# A nanobody interface with a colicin immunity protein

The target was a colicin immunity protein from Enterobacterales.

Target sequence: MSIYLKDYIDSFIEKKITADEFADSYMSKWKCERDGNLLEKDEDHLSELLSSTFCLADMYNPDDDREEYELNEDQLRDGINKLVLDYLTKK

Starting nanobody sequence: QVQLQESGGGLVQAGGSLRLSCAVSGITPGIRAWYWYRQAPGKQRELVAIIISDFFIRYADSAKGRFTISRDNTKNTVYLQMDNLKPEDTAVYYCNAKHDGVDYWGQGTQVTVSS

All structures and binding outcomes described here were computed, and none was measured.

## CDR2 and its neighbors along the target's Cys55 helix

Round 1 changed binder Ile52 to Leu in CDR2 (numbering is sequential along each chain). The isoleucine lay against target Ser52, Cys55, Leu56 and Met59. The variant was a poorer predicted binder, so the starting design remained the incumbent, the best design so far and the basis for the next round. No reliable bound arrangement emerged. Since leucine and isoleucine are alike in size and hydrophobicity, the position of the side-chain branch probably mattered.

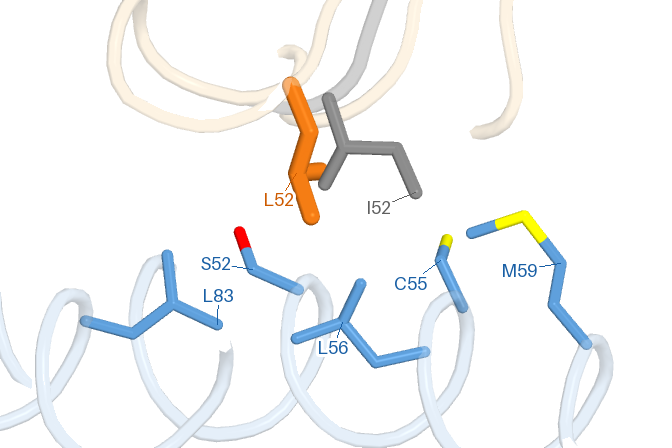
Binder Ile52 to Leu, with the old side chain in gray, the new one in orange, and target Ser52, Cys55, Leu56, Met59 and Leu83 in blue. In every panel, a dashed line is a polar contact in that particular model; the description keeps to bonds found in a majority of the models.

Round 2 combined Tyr59 to Pro in CDR2 with Asp100 to Ser in CDR3. The tyrosine only grazed target Tyr69, and the aspartate only grazed target Trp30 and Arg34. Predicted binding was weaker, and the pair was dropped. The nanobody could not be placed with confidence. Proline, which lacks a backbone NH, may have disturbed the local fold, but the two effects could not be separated.

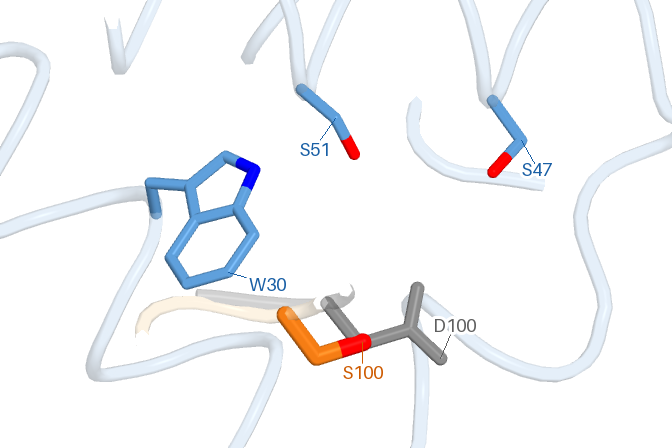
Binder Asp100 to Ser, with target Trp30, Ser47 and Ser51.

Round 3 repeated Ile52 to Leu, facing the target helix around Leu56, and added Tyr59 to Trp at the light contact with target Tyr69. This variant underperformed the incumbent in silico, and its placement was uncertain. The leucine had done the same on its own, so the result said little about tryptophan except that it offered no rescue.

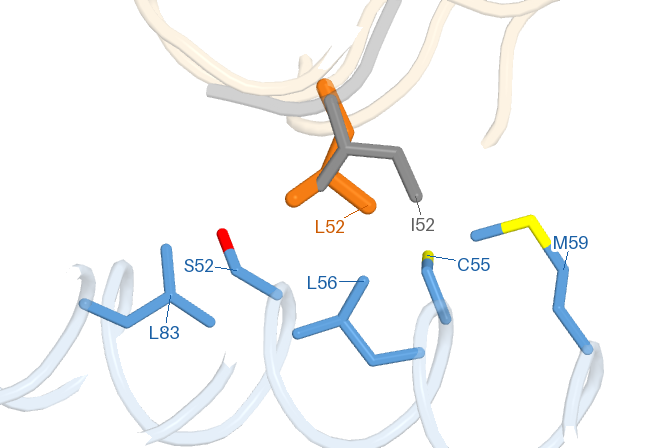
Binder Ile52 to Leu, with target Ser52, Cys55, Leu56 and Met59.

Round 4 paired Ala33 to Tyr in CDR1 with Asp100 to Gln. The alanine rested on target Cys55, while the aspartate sat at the edge of target Trp30 and Arg34. The combination was computed to be unfavorable and gave no trustworthy contacts. A phenol ring may have been too large for a space that held a methyl group, although the glutamine could also have contributed.

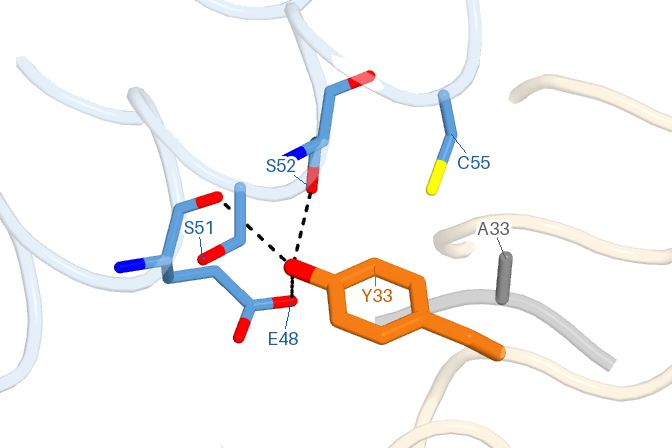
Binder Ala33 to Tyr, with target Glu48, Ser51, Ser52 and Cys55.

Round 5 changed Tyr35 to Leu in CDR1, where the tyrosine brushed target Cys55. Predicted binding was about the same, and the incumbent stayed. The leucine brushed target Tyr69 instead. Elsewhere, binder Arg71 gained a salt bridge to target Glu48 and binder Asp100 settled against target Trp30, while binder Ile50 lost target Met59 and binder Phe55 lost target Lys82 and Leu83. These gains and losses may have roughly cancelled.

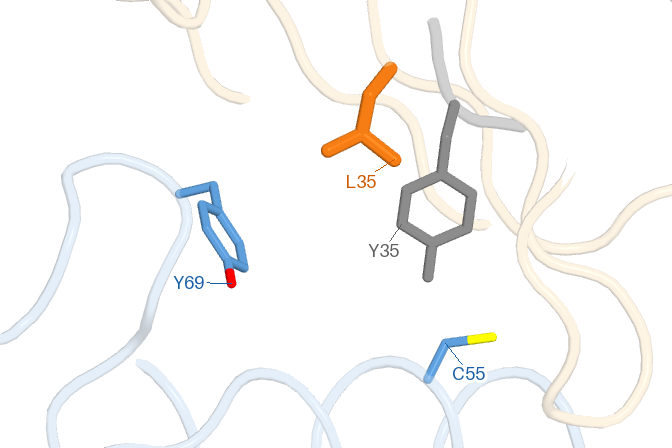
Binder Tyr35 to Leu, with target Cys55 and Tyr69.

## The target loop from Glu68 to Leu71

Round 6 brought together Arg58 to Ile in CDR2 and Lys98 to Tyr in CDR3. The arginine hydrogen-bonded to the backbone of target Glu68 and leaned on Tyr69, and the lysine touched target Cys55. Predicted binding was much weaker, with no dependable model of the complex. An isoleucine side chain cannot donate a hydrogen bond, so a lost hold on the loop was plausible, though the new tyrosine may have shared the blame.

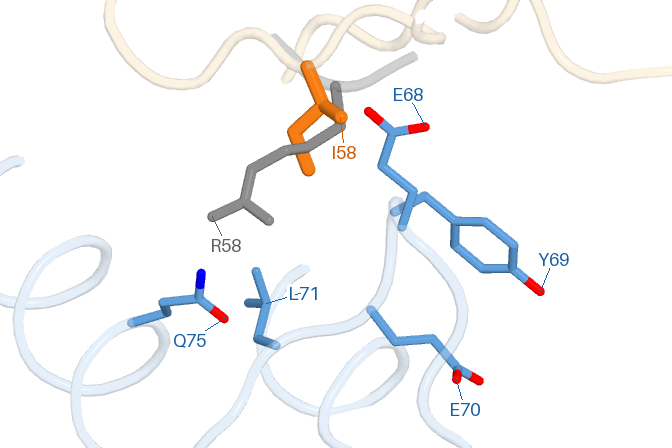
Binder Arg58 to Ile, with target Glu68, Tyr69, Glu70 and Leu71.

Round 7 made two CDR2 substitutions, Phe56 to Gln and Arg58 to Lys. The phenylalanine covered a nonpolar patch of target Leu56, Met59, Leu71 and Gly79, beside the loop held by the arginine. The result was a far poorer predicted binder whose position on the target was unresolved. Glutamine would put a polar amide on a greasy surface, and lysine lacks arginine's flat array of hydrogen-bond donors. Either could have been costly.

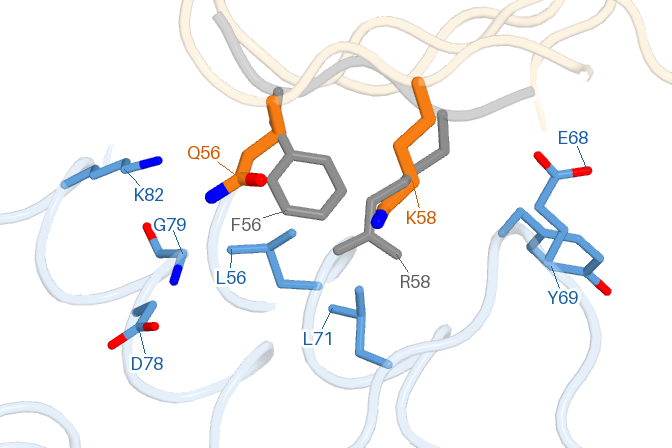
Binder Phe56 to Gln and Arg58 to Lys, with target Leu56, Glu68, Tyr69, Leu71 and Gly79.

Round 8 joined Arg32 to Glu in CDR1 with Arg58 to Leu. The first arginine lay along target Glu48 and Ser51, and the second engaged target Glu68 and Tyr69. The pair underperformed in silico, leaving the starting design as the incumbent. No new contacts could be read reliably. The glutamate may have been repelled by target Glu48, and the leucine could not have kept the hydrogen bond to the loop.

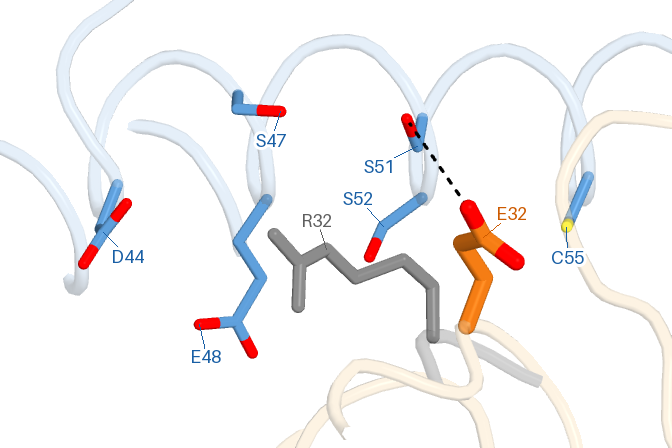
Binder Arg32 to Glu, with target Asp44, Ser47, Glu48 and Ser51.

## CDR3 at target Trp30, and CDR1 at target Glu48

Round 9 changed Asp100 to Phe and Gly101 to Ala, adjacent CDR3 residues that made only glancing contact with target Trp30 and Arg34. The variant was a better predicted binder and became the incumbent. Binder Phe100 now rested against target Trp30, and binder Ala101 met target Trp30 and Phe54. A ring and a methyl group probably buried this aromatic surface better than a carboxylate and a bare backbone had. Neither substitution was tested alone, so the credit belonged to the pair.

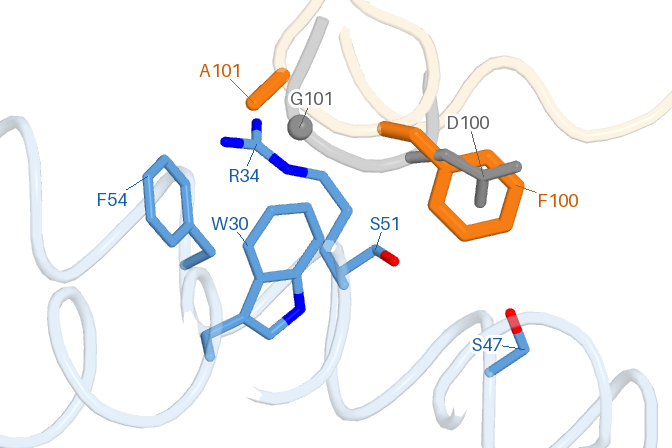
Binder Asp100 to Phe and Gly101 to Ala, with target Trp30, Arg34 and Phe54.

Round 10 tried Arg32 to Asn. In the incumbent, this arginine hydrogen-bonded to target Ser47 and lay against Glu48 and Ser51. Predicted binding was stronger, and the substitution was carried forward. The asparagine formed hydrogen bonds to target Ser52 and the backbone of Glu48, which suggested that a short, neutral amide suited this polar stretch of helix. Binder Asp54 also escaped the like charge of target Glu48, and binder Arg58 reached target Leu71, although binder Ile52 lost target Met59.

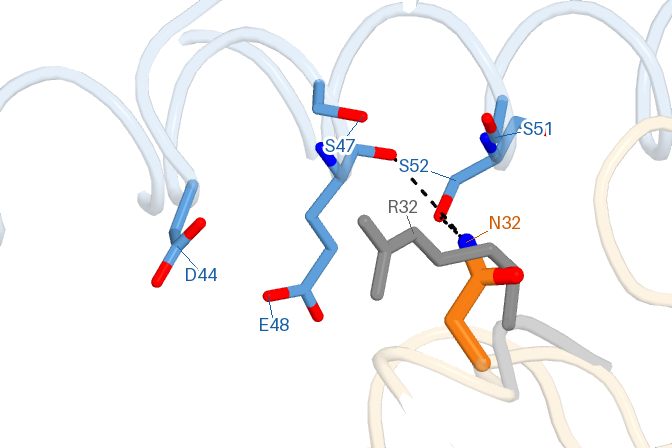
Binder Arg32 to Asn, with target Ser47, Glu48, Ser51 and Ser52.

## Across the CDR2 face

Round 11 combined Ile52 to Gln with Arg58 to Gln. The isoleucine touched target Ser52, Cys55 and Leu56. The arginine by now hydrogen-bonded to the backbone of target Tyr69 and Glu70 and lay against Tyr69 and Leu71. The pair was computed to be strongly unfavorable, and no convincing complex was obtained. Glutamine may have been too polar for the first site, too short for the second, or both.

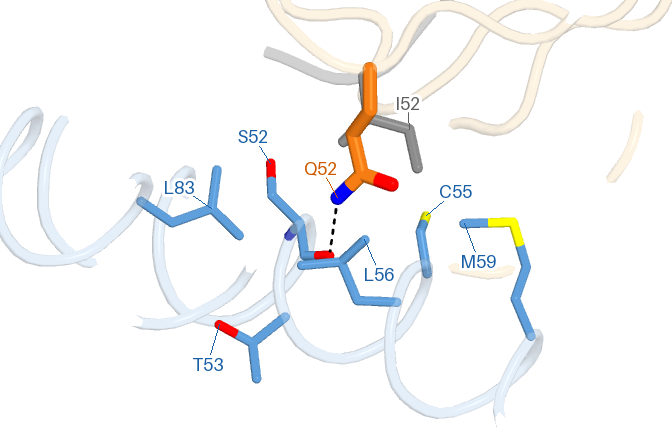
Binder Ile52 to Gln, with target Ser52, Cys55, Leu56 and Met59.

Round 12 enlarged two neighboring rings, with Phe55 to Trp and Phe56 to Tyr. The first phenylalanine sat on target Lys82, Leu83 and Asp86, and the second on target Leu56, Met59, Leu71 and Gly79. The variant underperformed the incumbent by a wide margin in silico. The tryptophan stayed on Lys82 and Leu83 and hydrogen-bonded to Asp86, while the tyrosine lost Gly79. Binder Ile52 also lost target Leu56, and binder Arg58 lost target Leu71. The bulkier, more polar rings may have loosened the surrounding fit by more than a new hydrogen bond could repay.

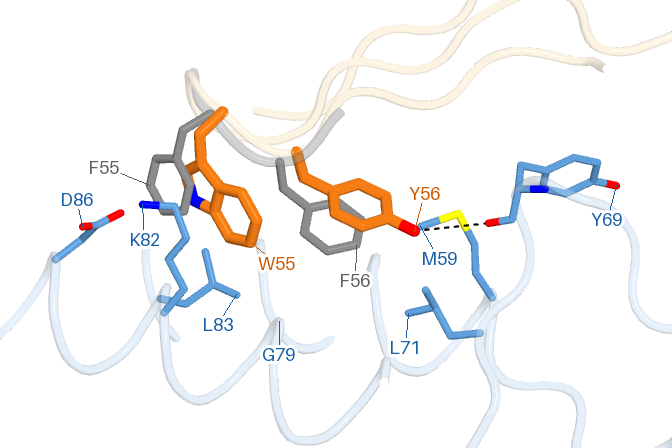
Binder Phe55 to Trp and Phe56 to Tyr, with target Met59, Leu71, Gly79, Lys82, Leu83 and Asp86.

Round 13 changed only Phe56 to Ile, on that same nonpolar patch. Predicted binding was essentially unchanged, and the incumbent kept its phenylalanine. The isoleucine retained target Leu56 and Gly79, gave up Met59 and Leu71, and picked up Leu83. The patch evidently could accept a hydrophobic side chain without an aromatic ring.

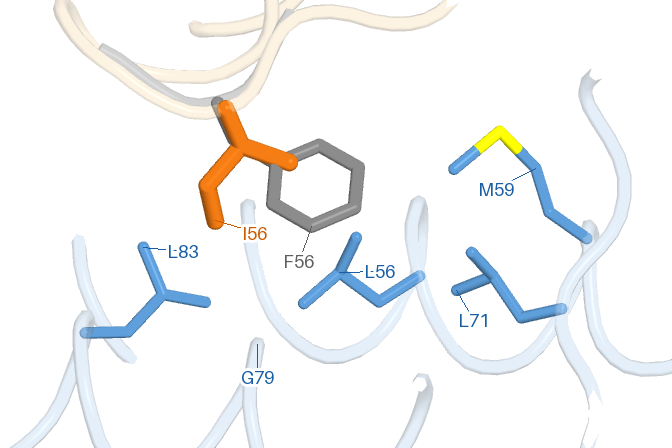
Binder Phe56 to Ile, with target Leu56, Met59, Leu71, Gly79 and Leu83.

Round 14 tested Tyr59 to Lys, where the tyrosine skimmed target Glu68 and Tyr69. The variant was level with the incumbent in silico and was not adopted. The lysine skimmed the same residues without forming a salt bridge, and binder Arg58 gained a contact with target Met59. The position seemed too peripheral for an opposite charge near Glu68 to help.

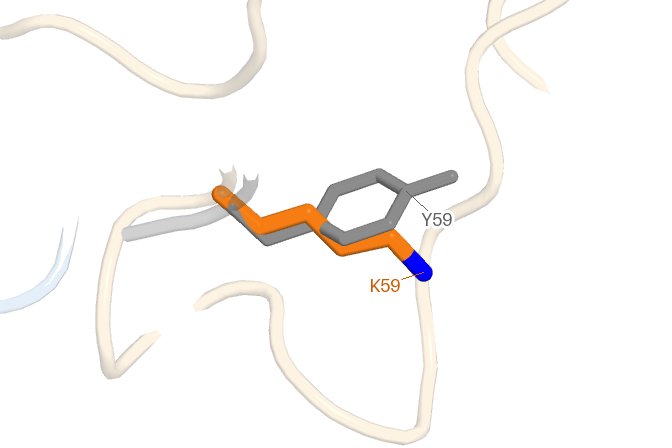
Binder Tyr59 to Lys, with no target residue near enough to be drawn.

Round 15 made the single substitution Arg58 to Glu, replacing the side chain that bonded to the target loop's backbone and touched Tyr69 and Leu71. Predicted binding fell sharply. The glutamate made no lasting contact, binder Phe55 lost target Lys82 and Leu83, and binder Phe56 lost target Gly79. A new hydrogen bond from binder Asn32 to the backbone of target Ser51 and a salt bridge from binder Arg71 to target Glu48 did not compensate. A carboxylate cannot donate hydrogen bonds to backbone carbonyls, and the acidic loop probably repelled it as well.

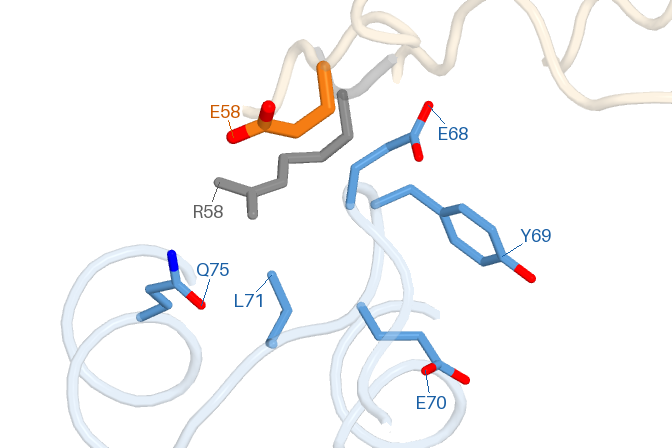
Binder Arg58 to Glu, with target Glu68, Tyr69, Glu70 and Leu71.

Round 16 changed Ser53 to Ile, at a CDR2 position that hydrogen-bonded to target Glu48. This variant outperformed the incumbent in silico and replaced it. The isoleucine lay against Glu48, perhaps covering its methylene groups in exchange for a hydrogen bond that water could supply as easily. Meanwhile, binder Ala33 lost target Cys55, and binder Ile52 lost target Cys55 and Leu56, so the contacts alone did not explain the gain.

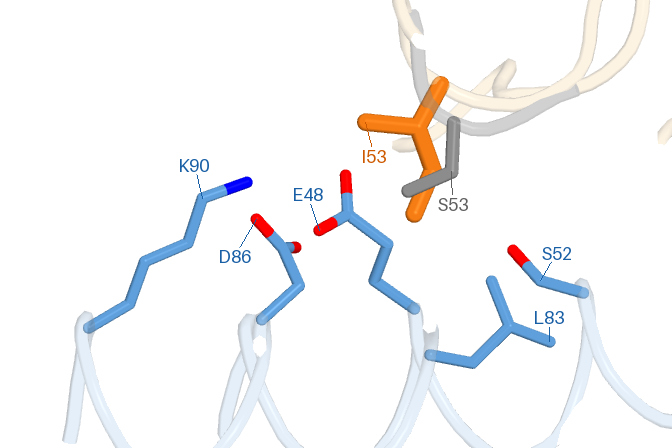
Binder Ser53 to Ile, with target Glu48, Ser52, Leu83, Asp86 and Lys90.

Round 17 paired Ile52 to Pro with Arg58 to Lys. The isoleucine now rested only on target Ser52, while the arginine still held the target loop from Tyr69 to Leu71. The outcome was a much poorer predicted binder with no well-defined orientation. Proline may have distorted CDR2, and lysine may have failed to reproduce the arginine's hydrogen bonds, but neither effect was isolated.

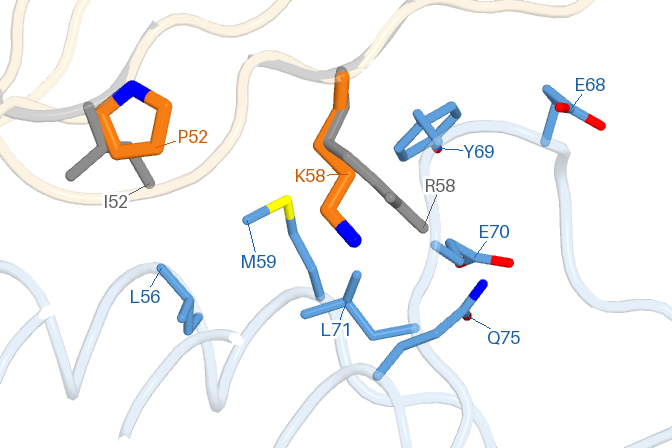
Binder Ile52 to Pro and Arg58 to Lys, laid onto the earlier design's pose, with target Leu56, Met59, Tyr69, Glu70 and Leu71.

## CDR1 near target Asp44, and the patch around target Leu56

Round 18 introduced Gly30 to Asn in CDR1, where the glycine had no persistent contact with the target. The substitution was computed to be about neutral and was set aside. The asparagine just reached target Asp44, probably too lightly to matter.

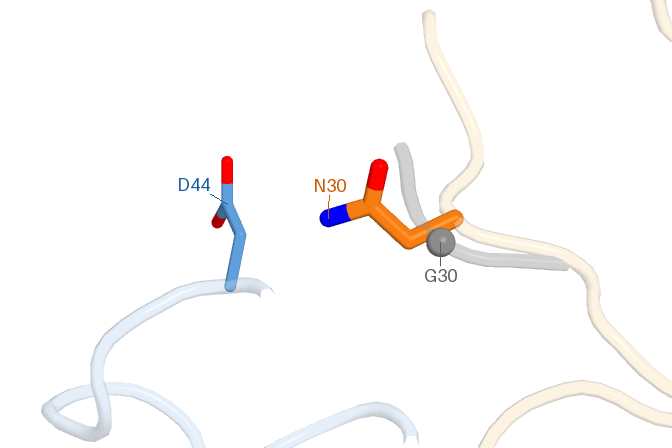
Binder Gly30 to Asn, with target Asp44.

Round 19 changed Phe56 to Asn, replacing the ring that covered target Leu56, Met59, Leu71 and Gly79. Predicted binding was far weaker, and the incumbent stood. The asparagine made only faint contact with target Leu56, Gly79, Lys82 and Leu83, although binder Ile52 regained target Leu56. Since isoleucine had been tolerated here, the likely cause was the loss of nonpolar bulk over the patch.

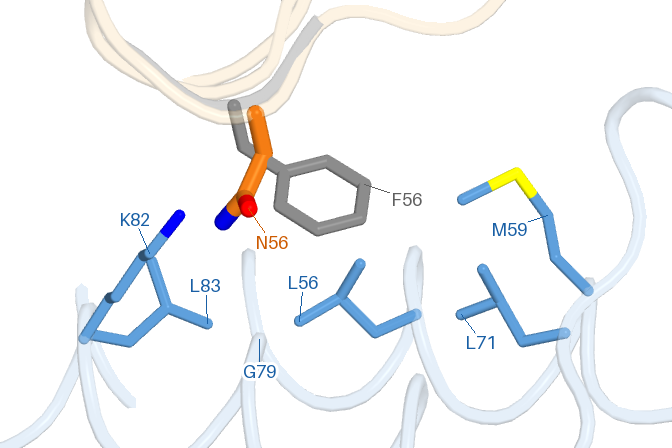
Binder Phe56 to Asn, with target Leu56, Met59, Leu71, Gly79, Lys82 and Leu83.

## The interface as a whole

The best design came from round 16 and carried Arg32 to Asn, Ser53 to Ile, Asp100 to Phe and Gly101 to Ala. It was a far better predicted binder than the starting nanobody, and its interface was modelled with confidence.

Final nanobody sequence: QVQLQESGGGLVQAGGSLRLSCAVSGITPGINAWYWYRQAPGKQRELVAIIIIDFFIRYADSAKGRFTISRDNTKNTVYLQMDNLKPEDTAVYYCNAKHFAVDYWGQGTQVTVSS

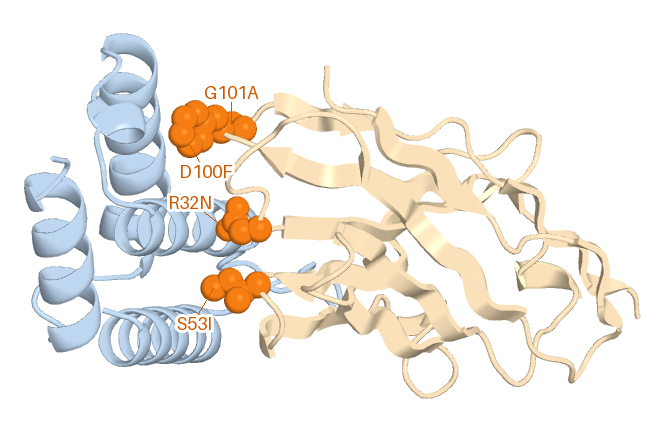
The whole final complex, with the target in pale blue, the binder in pale orange and the side chains that differ from the start as orange spheres.

The predictions most clearly favored two CDR2 anchors. One was a sizeable hydrophobic side chain, Phe or Ile, at binder position 56, over the patch around target Leu56 and Gly79. The other was binder Arg58, hydrogen-bonded to the backbone of the acidic loop. Nearby, Ile was preferred to Leu at binder position 52 and to Ser at 53, while binder Phe55 covered target Lys82, Leu83 and Asp86. Binder Leu47 and Ile50 on target Tyr69, and the salt bridge from binder Lys64 to target Glu68, were present in both the first and final designs but were never varied.

Outside CDR2, the predictions favored a short, neutral hydrogen-bonding residue at binder position 32, facing target Ser52, and a nonpolar pair in CDR3. In the final model, binder Phe100 touched target Trp30, Arg34 and Leu39 and made a backbone hydrogen bond with Arg34, while binder Ala101 met target Trp30 and Phe54.

The clearest things to avoid, on these predictions, were a small polar residue at binder position 56 and a negative charge at 58. Other replacements of Arg58, proline at 52 or 59, and larger rings at 33, 55, 56 or 98 also appeared in poorer predicted binders, but only alongside a second substitution, so the case against each was less certain.